Q: The target is an acyl carrier protein from Myxococcota, with this sequence: MSIADQVMQIIAEHLEKDVEELNPDALFVQDMGADSLDLSELVIAFEQTFNIRVPPEHAAQIRSPRSAIEYIEARASGAPGKTA

The starting nanobody, numbered sequentially along the chain, is: QVQLQESGGGLVQAGGSLRLSCAKSGRRIITLAMGWFRQAPGKEREFVAAIATLTDTTNYADSVKGRFTILRDKGMNTAYLQMNSLEPEDTAVYYCAAARRPNIGGGLYNFWGQGTQVTVSS

In silico complex, binder last:
């Protein structure tokens, strides 16, 4: 699975949505019904799945599926030779 | 505010089968692994089985391999333990557990159910 596919699956499962119906540009809070706990939980899932650290000051960048994918791809791609 | 609720326990004759269920309720909390543990009277709690939620990778204690199967409903946050060929030695309180990490070993689990009794009579 690509990073994008994995991110979409994590989001869909947590927010109880069908992954095929997710709009990558929808906002978690305004459009998908996520609350602040949902957002912090998604960040934890991304950290654990992709073995990255998301500092609290970066969490505001992760507002939609697309922004999450972009954030993670930039950080996972920036650590070559350490990924399995 | 997150609770795991086991169900499906009971009394069964040796050689019989039971299916345990574990439902996660309350706030939506990310769990990347779900597992089952058991504790017989006077013994330490022991690992039974676990499943990683993204990959469906499974792990089993040697004592239950081939007899027990861990399953989950994708999108329902529910895990099951299908227990076949039950023996009196399987008698225990069975606990559901969930981890915020994709760890399927006997290691750290963040959330625990209250347990359901399984009794296997000869």
């Amino acid at each position: 699975m690509s990073i994008a596919d994995q991110v979409m699956q994590i989001i869909a499962e947590h927010l109880e949505k069908d992954v095929e119906e997710l709009n990558p540009d929808a906002l978690f809070v305004q459009d998908m019904g996520a609350d602040s706990l949902d957002l912090s939980e998604l960040v934890i899932a991304f950290e654990q799945t992709f073995n990255i650290r998301v500092p609290p000051e970066h969490a505001a960048q992760i507002r939609s599926p697309r922004s999450a994918i972009e954030y993670i791809e930039a950080r996972a791609s920036g650590a070559p030779g350490k990924t399995a | 505010q997150v609770q795991l609720q086991e169900s499906g326990g009971g009394l069964v004759q040796a050689g019989g089968s039971l299916r345990l269920s574990c439902a996660k309720s309350g706030r939506r909390i990310i769990t990347l692994a779900m597992g089952w543990f058991r504790q017989a009277p006077g013994k330490e709690r022991e690992f039974v089985a676990a499943i990683a939620t993204l990959t469906d990778t499974t792990n089993y204690a040697d004592s239950v391999k081939g007899r027990f199967t861990i399953l989950r409903d994708k999108g329902m946050n529910t895990a099951y333990l299908q227990m076949n060929s039950l023996e009196p030695e399987d008698t225990a309180v069975y606990y559901c557990a969930a981890a915020r990490r994709p760890n399927i070993g006997g290691g750290l689990y963040n959330f625990w159910g209250q347990g359901t009794q399984v009794t296997v009579s000869s």

A: All structures and outcomes here come from computational prediction, not from laboratory measurement.

Q: Is binding to the target diminished in the nanobody's Ile30Thr/Arg101Thr variant?

A: No, it is predicted to be enhanced, and this becomes the running best. In CDR1, Ile30 lay against the target's His14, Glu41 and Ala45. Threonine keeps the Ala45 contact and the backbone hydrogen bond to Glu41, and adds hydrogen bonding to Glu41, as its hydroxyl allows. CDR3 position 101 only grazes the target's Gln48 either way. The binder's Arg27 also gains a salt bridge to Asp38. The new polar contacts may explain the gain, but neither mutation is isolated.

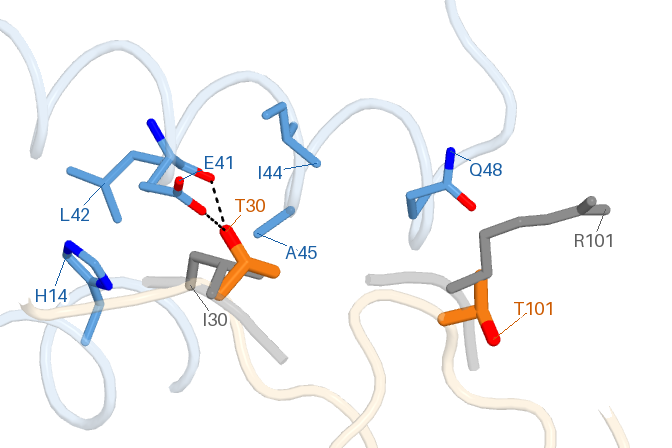
Ile30Thr/Arg101Thr, with old side chains gray, new ones orange, and target residues including His14, Glu41, Ala45 and Gln48 blue. Dashes in these pictures mark polar contacts in a single prediction; only those that persist from model to model count as bonds in the text.

Q: Comment on whether Arg28Tyr/Thr30Phe favours or disfavours binding.

A: It strongly disfavours predicted binding, and no reliable complex emerges. Arg28 in CDR1 rested on the target's His14, Leu15 and Glu16 and formed a salt bridge with Asp38. Tyrosine lacks that charge, while phenylalanine replaces Thr30's hydroxyl with a bulky ring. Either could be responsible.

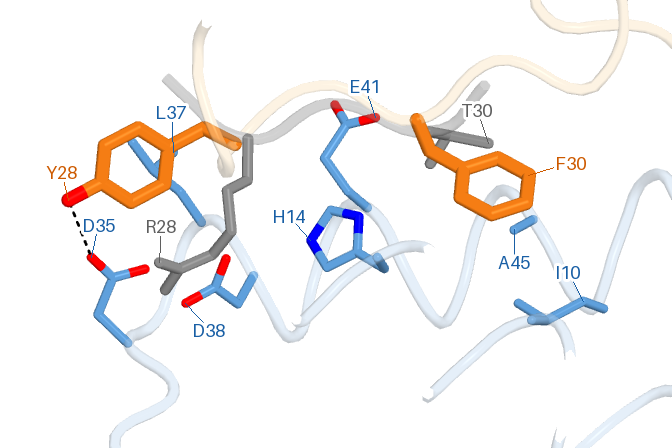
Arg28Tyr/Thr30Phe with the target's His14, Asp38, Glu41 and Ala45.

Q: I'm worried Leu54Ile/Thr101Lys might wreck binding. Should I be?

A: No, it seems to leave predicted binding alone. In CDR2, isoleucine keeps Leu54's contacts with the target's Gln6 and Gln9 and trades Met1 for Ile10. Lys101 reaches Gln48 better than threonine did, but the binder's Arg27 loses its bridge to Asp38. These shifts may cancel, and neither mutation is kept.

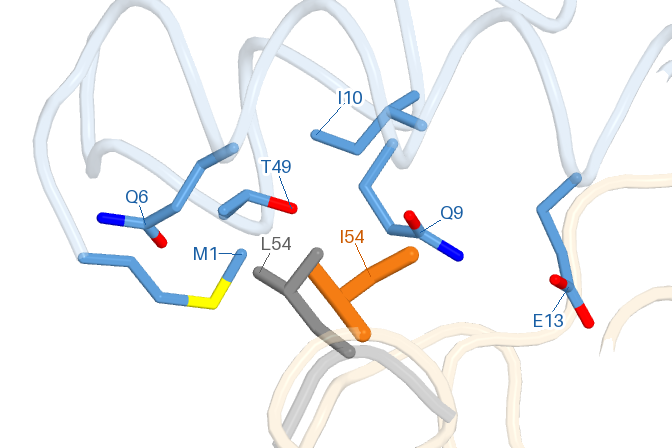
Leu54Ile with the target's Met1, Gln6, Gln9 and Ile10.

Q: Does Thr101Ser/Pro102Ala make the binder bind better?

A: No, it is predicted to bind far worse, with no dependable docking. Both original CDR3 residues only brush the target's Gln48, so direct contacts explain little. Proline restricts the backbone, and losing it might loosen the loop.

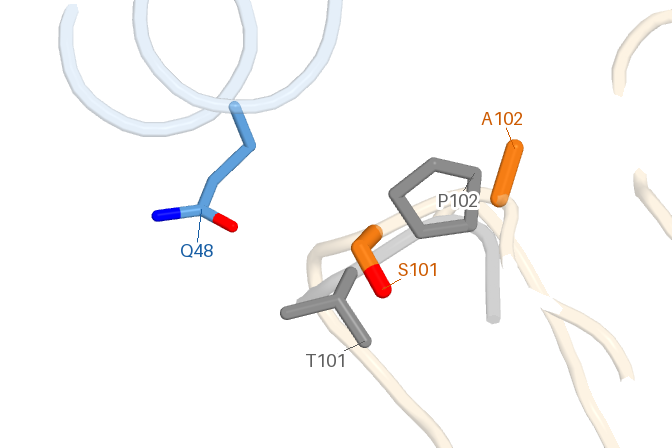
Thr101Ser/Pro102Ala with the target's Gln48.

Q: Should Thr31Leu/Asp56Arg be considered a downgrade from the running best?

A: No, it is predicted to be a lateral move, and is not kept. In CDR1, Thr31 had no lasting contact, and leucine just skims the target's Glu13. CDR2 position 56 stays out of contact with either charge. Elsewhere, the binder's Thr30 trades some hydrogen bonding with Glu41 for a bond to His14, Thr53 and Leu54 gain packing, and Arg27 lets go of Asp38.

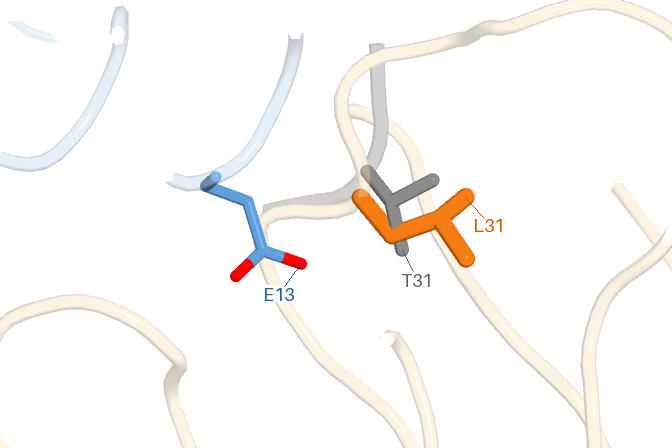
Thr31Leu with the target's Glu13.

Q: Describe how Thr30Ile/Leu54Ile binds compared with the running best.

A: It is predicted to bind about equally well, so the running best stands. Ile30 gives up threonine's extra hydrogen bonds but regains packing on the target's His14 and Glu41. Ile54 exchanges Met1 for Ile10 and Glu13, while the binder's Arg27 loses Leu37 and Asp38. Packing may offset the lost polar contacts, so the hydroxyl at position 30 looks dispensable here.

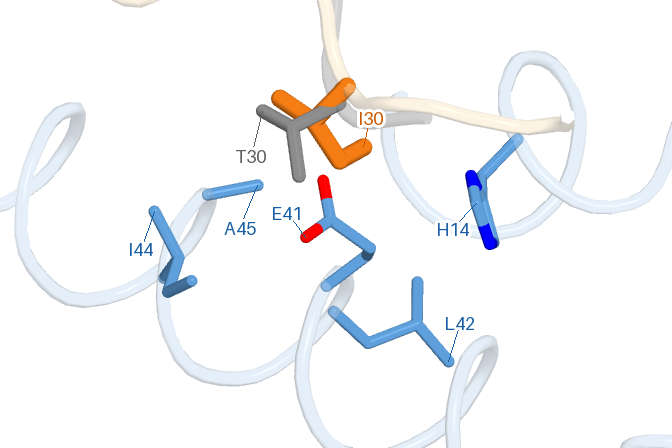
Thr30Ile with the target's His14, Glu41 and Ala45.

Q: Is binding diminished in the Thr31Leu/Leu54Ile variant?

A: No, it is predicted to be enhanced, making this the running best. Leu31 again skims the target's Glu13, and Ile54 trades Met1 for the hydrophobic Ile10. CDR1 contacts rearrange: Arg27 leaves Leu37 and Asp38 for a salt bridge with Glu41, while Thr30 shifts from Glu41 to packing and hydrogen bonding with His14. Each mutation appeared earlier in a neutral pair, so the benefit may depend on the combination.

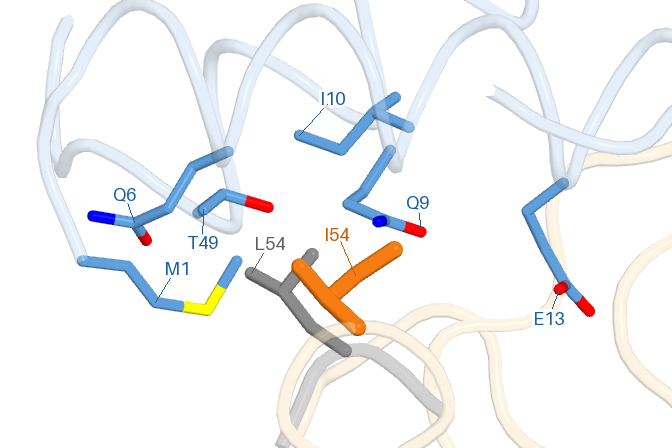
Leu54Ile with the target's Met1, Gln6, Gln9 and Ile10.

Q: Does Thr30Tyr/Leu31Tyr favour or disfavour binding?

A: It disfavours binding heavily in the prediction. Tyr30 loses threonine's hold on the target's His14 and lies against Glu41, Ile44 and Ala45, while Tyr31 makes no lasting contact. Backbone hydrogen bonds appear, including to Glu41, but Arg27's salt bridge to that residue disappears. Both variants with a ring at position 30 fare badly, suggesting limited room.

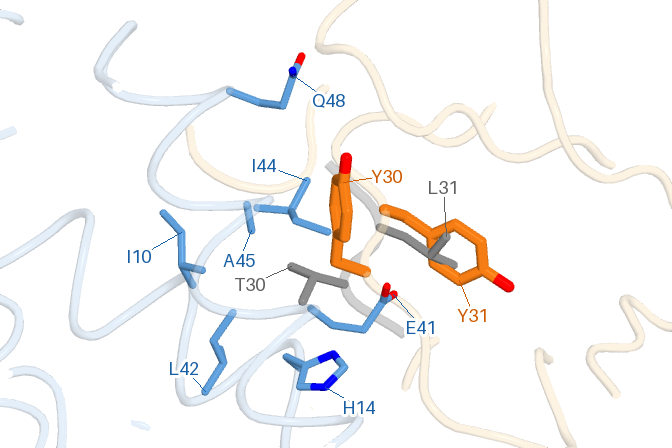
Thr30Tyr/Leu31Tyr with the target's His14, Glu41, Ile44 and Ala45.

Q: Should I worry that Ile29Ser/Thr30Ile might wreck binding?

A: Yes, binding is predicted to worsen sharply. In CDR1, Ile29 packed against the target's Glu41, whereas serine hydrogen bonds to it. Ile30 loses the hydrogen bond to His14, though it packs on Ile10, His14 and Ala45 and its backbone bonds to Glu41. Isoleucine was tolerated there in an earlier setting, so lost nonpolar bulk at position 29 is the likelier cause.

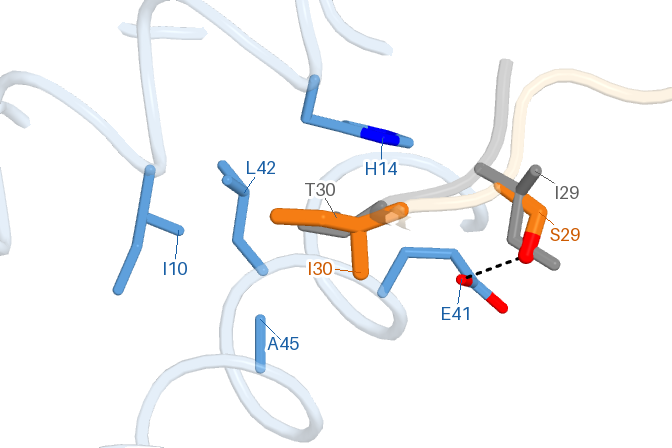
Ile29Ser/Thr30Ile with the target's Ile10, His14, Glu41 and Ala45.

Q: Does Arg28His/Thr53Val improve binding?

A: No, predicted binding is much worse. Histidine, shorter and mostly uncharged, loses arginine's packing and its salt bridge to the target's Asp38, making only glancing contacts. Arg27's bridge to Glu41 goes too. In CDR2, Val53 rests on Glu13 just as threonine did, which points toward position 28.

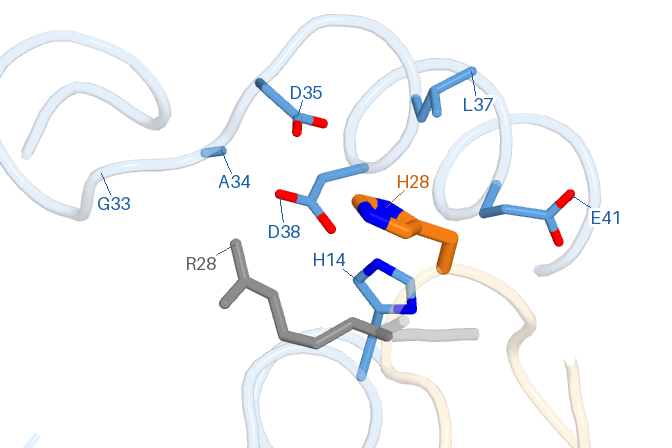
Arg28His with the target's His14, Asp38 and Glu41.

Q: Is Arg28Ala/Thr53Pro a downgrade from the running best?

A: Yes, a large predicted downgrade, with no credible binding arrangement. Alanine can neither span the target's His14, Leu15 and Glu16 nor pair with Asp38. Proline might also distort CDR2, where Thr53 met Glu13.

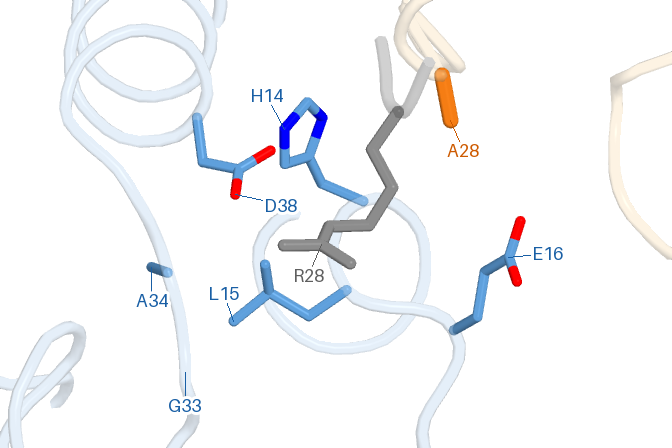
Arg28Ala with the target's His14, Leu15, Glu16 and Asp38.

Q: How does Ala99Gly/Asn110Asp bind compared with the running best?

A: It is predicted to bind more tightly, and becomes the running best. Neither CDR3 position makes steady contact, before or after. However, the binder's Pro102 now settles against the target's Gln48, and framework Gly75 gains a backbone hydrogen bond to Glu13. A change in loop shape is plausible, but the contacts don't show which mutation matters.

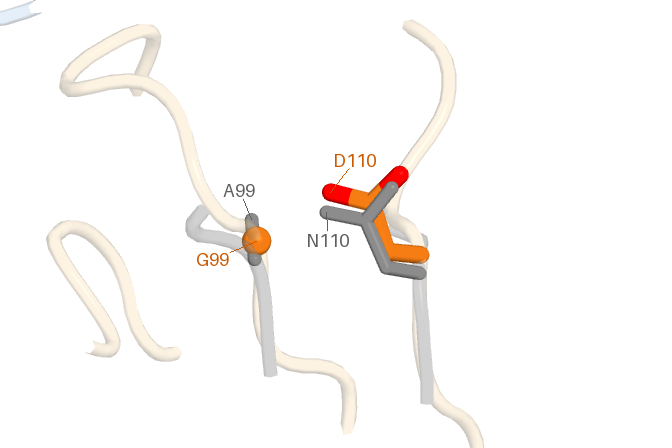
Ala99Gly/Asn110Asp, with no target residue near enough to draw.

Q: Is binding diminished in the Ile29Thr/Leu32Gln variant?

A: Yes, greatly, according to the prediction. Thr29 only brushes the target's His14 and Glu41, losing isoleucine's packing. Also in CDR1, Leu32 covered the target's Ala45, whereas glutamine hydrogen bonds to Thr49. The binder's Gly75, Asn77 and Pro102 lose contacts too. Polar side chains seem poor substitutes for this nonpolar packing.

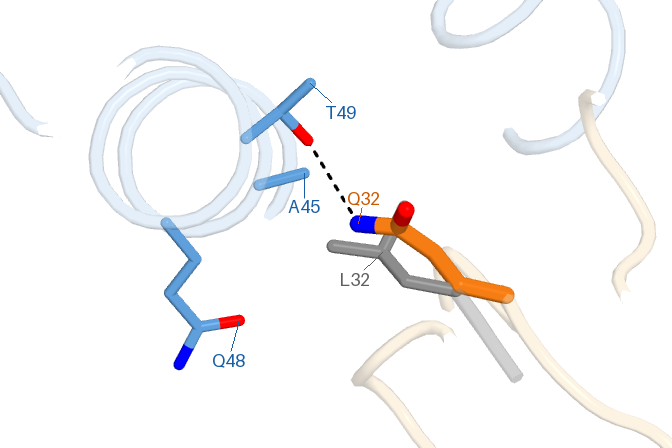
Leu32Gln with the target's Ala45, Gln48 and Thr49.

Q: Comment on whether Thr30Val/Pro102Leu favours or disfavours binding.

A: It is predicted to disfavour binding strongly. Valine matches threonine's shape and packs on the target's Ile10, His14 and Ala45, but the hydrogen bonds to His14 vanish. Leu102 meets Thr49 instead of proline's partner Gln48, and the binder's Arg28, Leu32 and Ile54 each lose some packing. Since nonpolar Ile30 was once tolerated, losing the proline may be a substantial part of the cost.

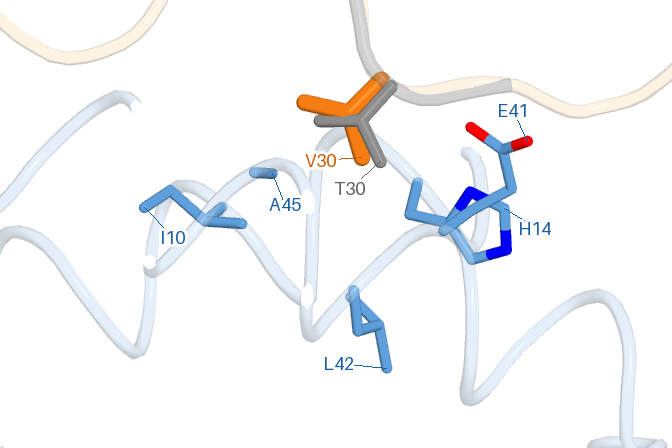
Thr30Val with the target's Ile10, His14 and Ala45.

Q: I'm worried Ile29Arg/Pro102Thr might wreck binding. Should I be?

A: Yes, binding is predicted to drop steeply, and no convincing complex forms. Arginine might seem suited to the target's Glu41, but the binder's Arg27 and Arg100 already pair with it, so more positive charge could crowd the site. The variant also removes Ile29's packing there and Pro102's ring against Gln48.

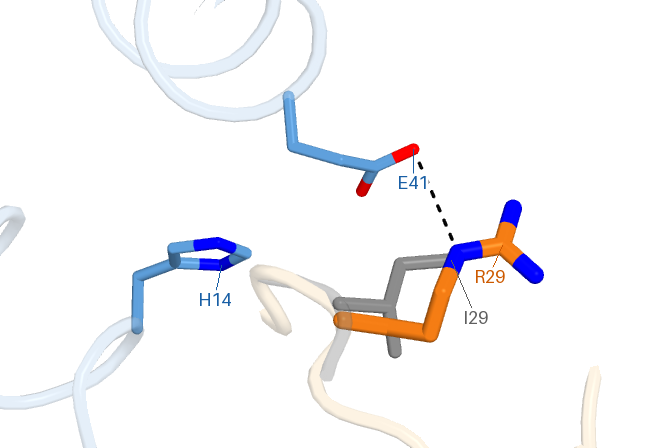
Ile29Arg with the target's His14 and Glu41.

Q: Does Arg27His/Thr30Asp make binding any better?

A: No, it is predicted to be far worse, without a trustworthy bound structure. Histidine is unlikely to sustain Arg27's salt bridge to the target's Glu41. Aspartate brings negative charge to where Thr30 met His14 and Ala45, on an already acidic face. Both could contribute.

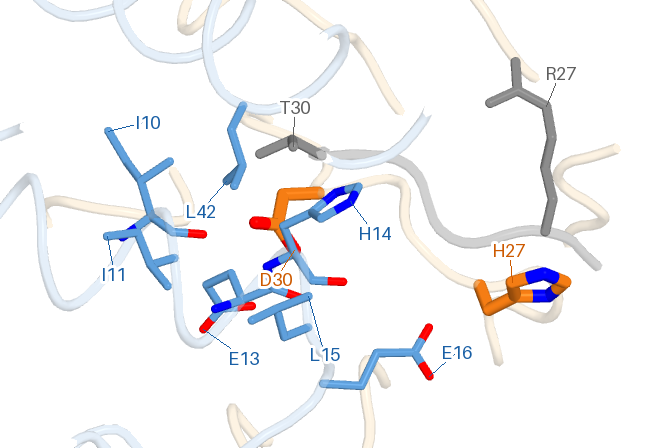
Arg27His/Thr30Asp laid onto the earlier design's pose, with the target's Glu13, His14 and Glu16.

Q: Should Ile29Thr/Thr101Arg count as a downgrade?

A: Yes, a predicted downgrade. Thr29 again loses its packing on the target's Glu41. Arg101 only grazes Gln48, where threonine now sits snugly, and the binder's Gly75 loses its bond to Glu13. The drop is smaller than with Ile29Thr/Leu32Gln, suggesting that Leu32Gln carries its own cost.

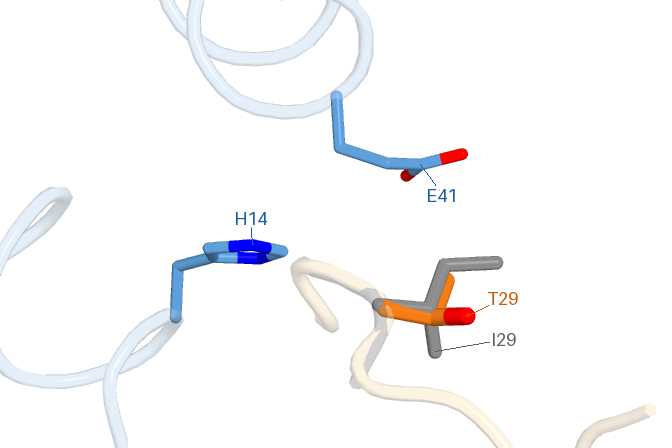
Ile29Thr with the target's His14 and Glu41.

Q: Describe how Thr53Asp/Arg100Lys binds compared with the running best.

A: It is predicted to bind much more weakly, and no reliable placement is found. In CDR3, Arg100 formed a salt bridge with the target's Glu41 and lay against Ile44. Lysine keeps the charge but lacks the broad guanidinium group. Asp53 would also put a negative charge near the target's Glu13, so the two effects can't be separated.

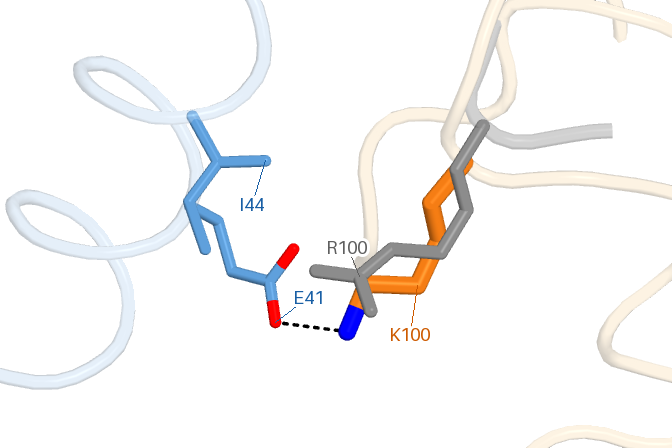
Arg100Lys with the target's Glu41 and Ile44.

Q: Which design is best overall?

A: The one carrying Ile30Thr/Thr31Leu/Leu54Ile/Ala99Gly/Arg101Thr/Asn110Asp, which has a confidently modelled interface and is predicted to bind far better than the start: QVQLQESGGGLVQAGGSLRLSCAKSGRRITLLAMGWFRQAPGKEREFVAAIATITDTTNYADSVKGRFTILRDKGMNTAYLQMNSLEPEDTAVYYCAAGRTPNIGGGLYDFWGQGTQVTVSS

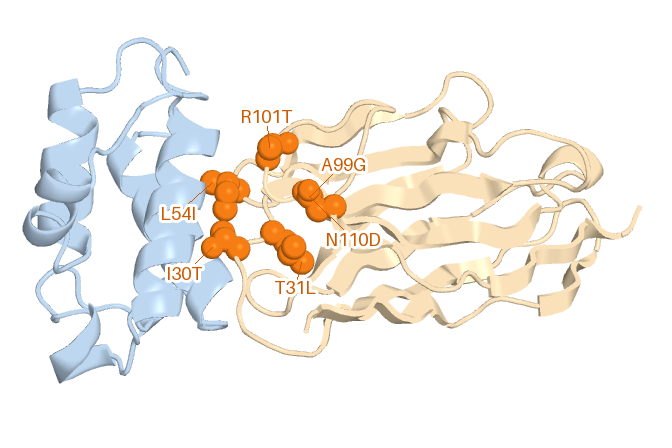
The final complex, with the target pale blue, the binder pale orange and side chains that differ from the start as orange spheres.

Q: What does this target want from a binder?

A: The predictions favour positive side chains facing its acidic residues. The binder's Arg28 pairs with the target's Asp38, Arg27 and Arg100 with Glu41, and framework Lys24 and Arg72 with Glu16 and Glu13. Every variant replacing Arg27, Arg28 or Arg100 fares much worse.

They also favour close packing by the binder's Ile29 on Glu41, Leu32 on Ala45 and Pro102 on Gln48, with isoleucine or leucine at position 54 near Gln6 and Gln9. Position 30 suits a compact residue, particularly threonine, which can both pack and hydrogen bond at His14. Position 101 is more forgiving.

The changes to avoid are aromatic rings at position 30, negative charge at 30 or 53, polar replacements at 29 or 32, and loss of Pro102. All these mutations come in pairs, so each preference remains an inference.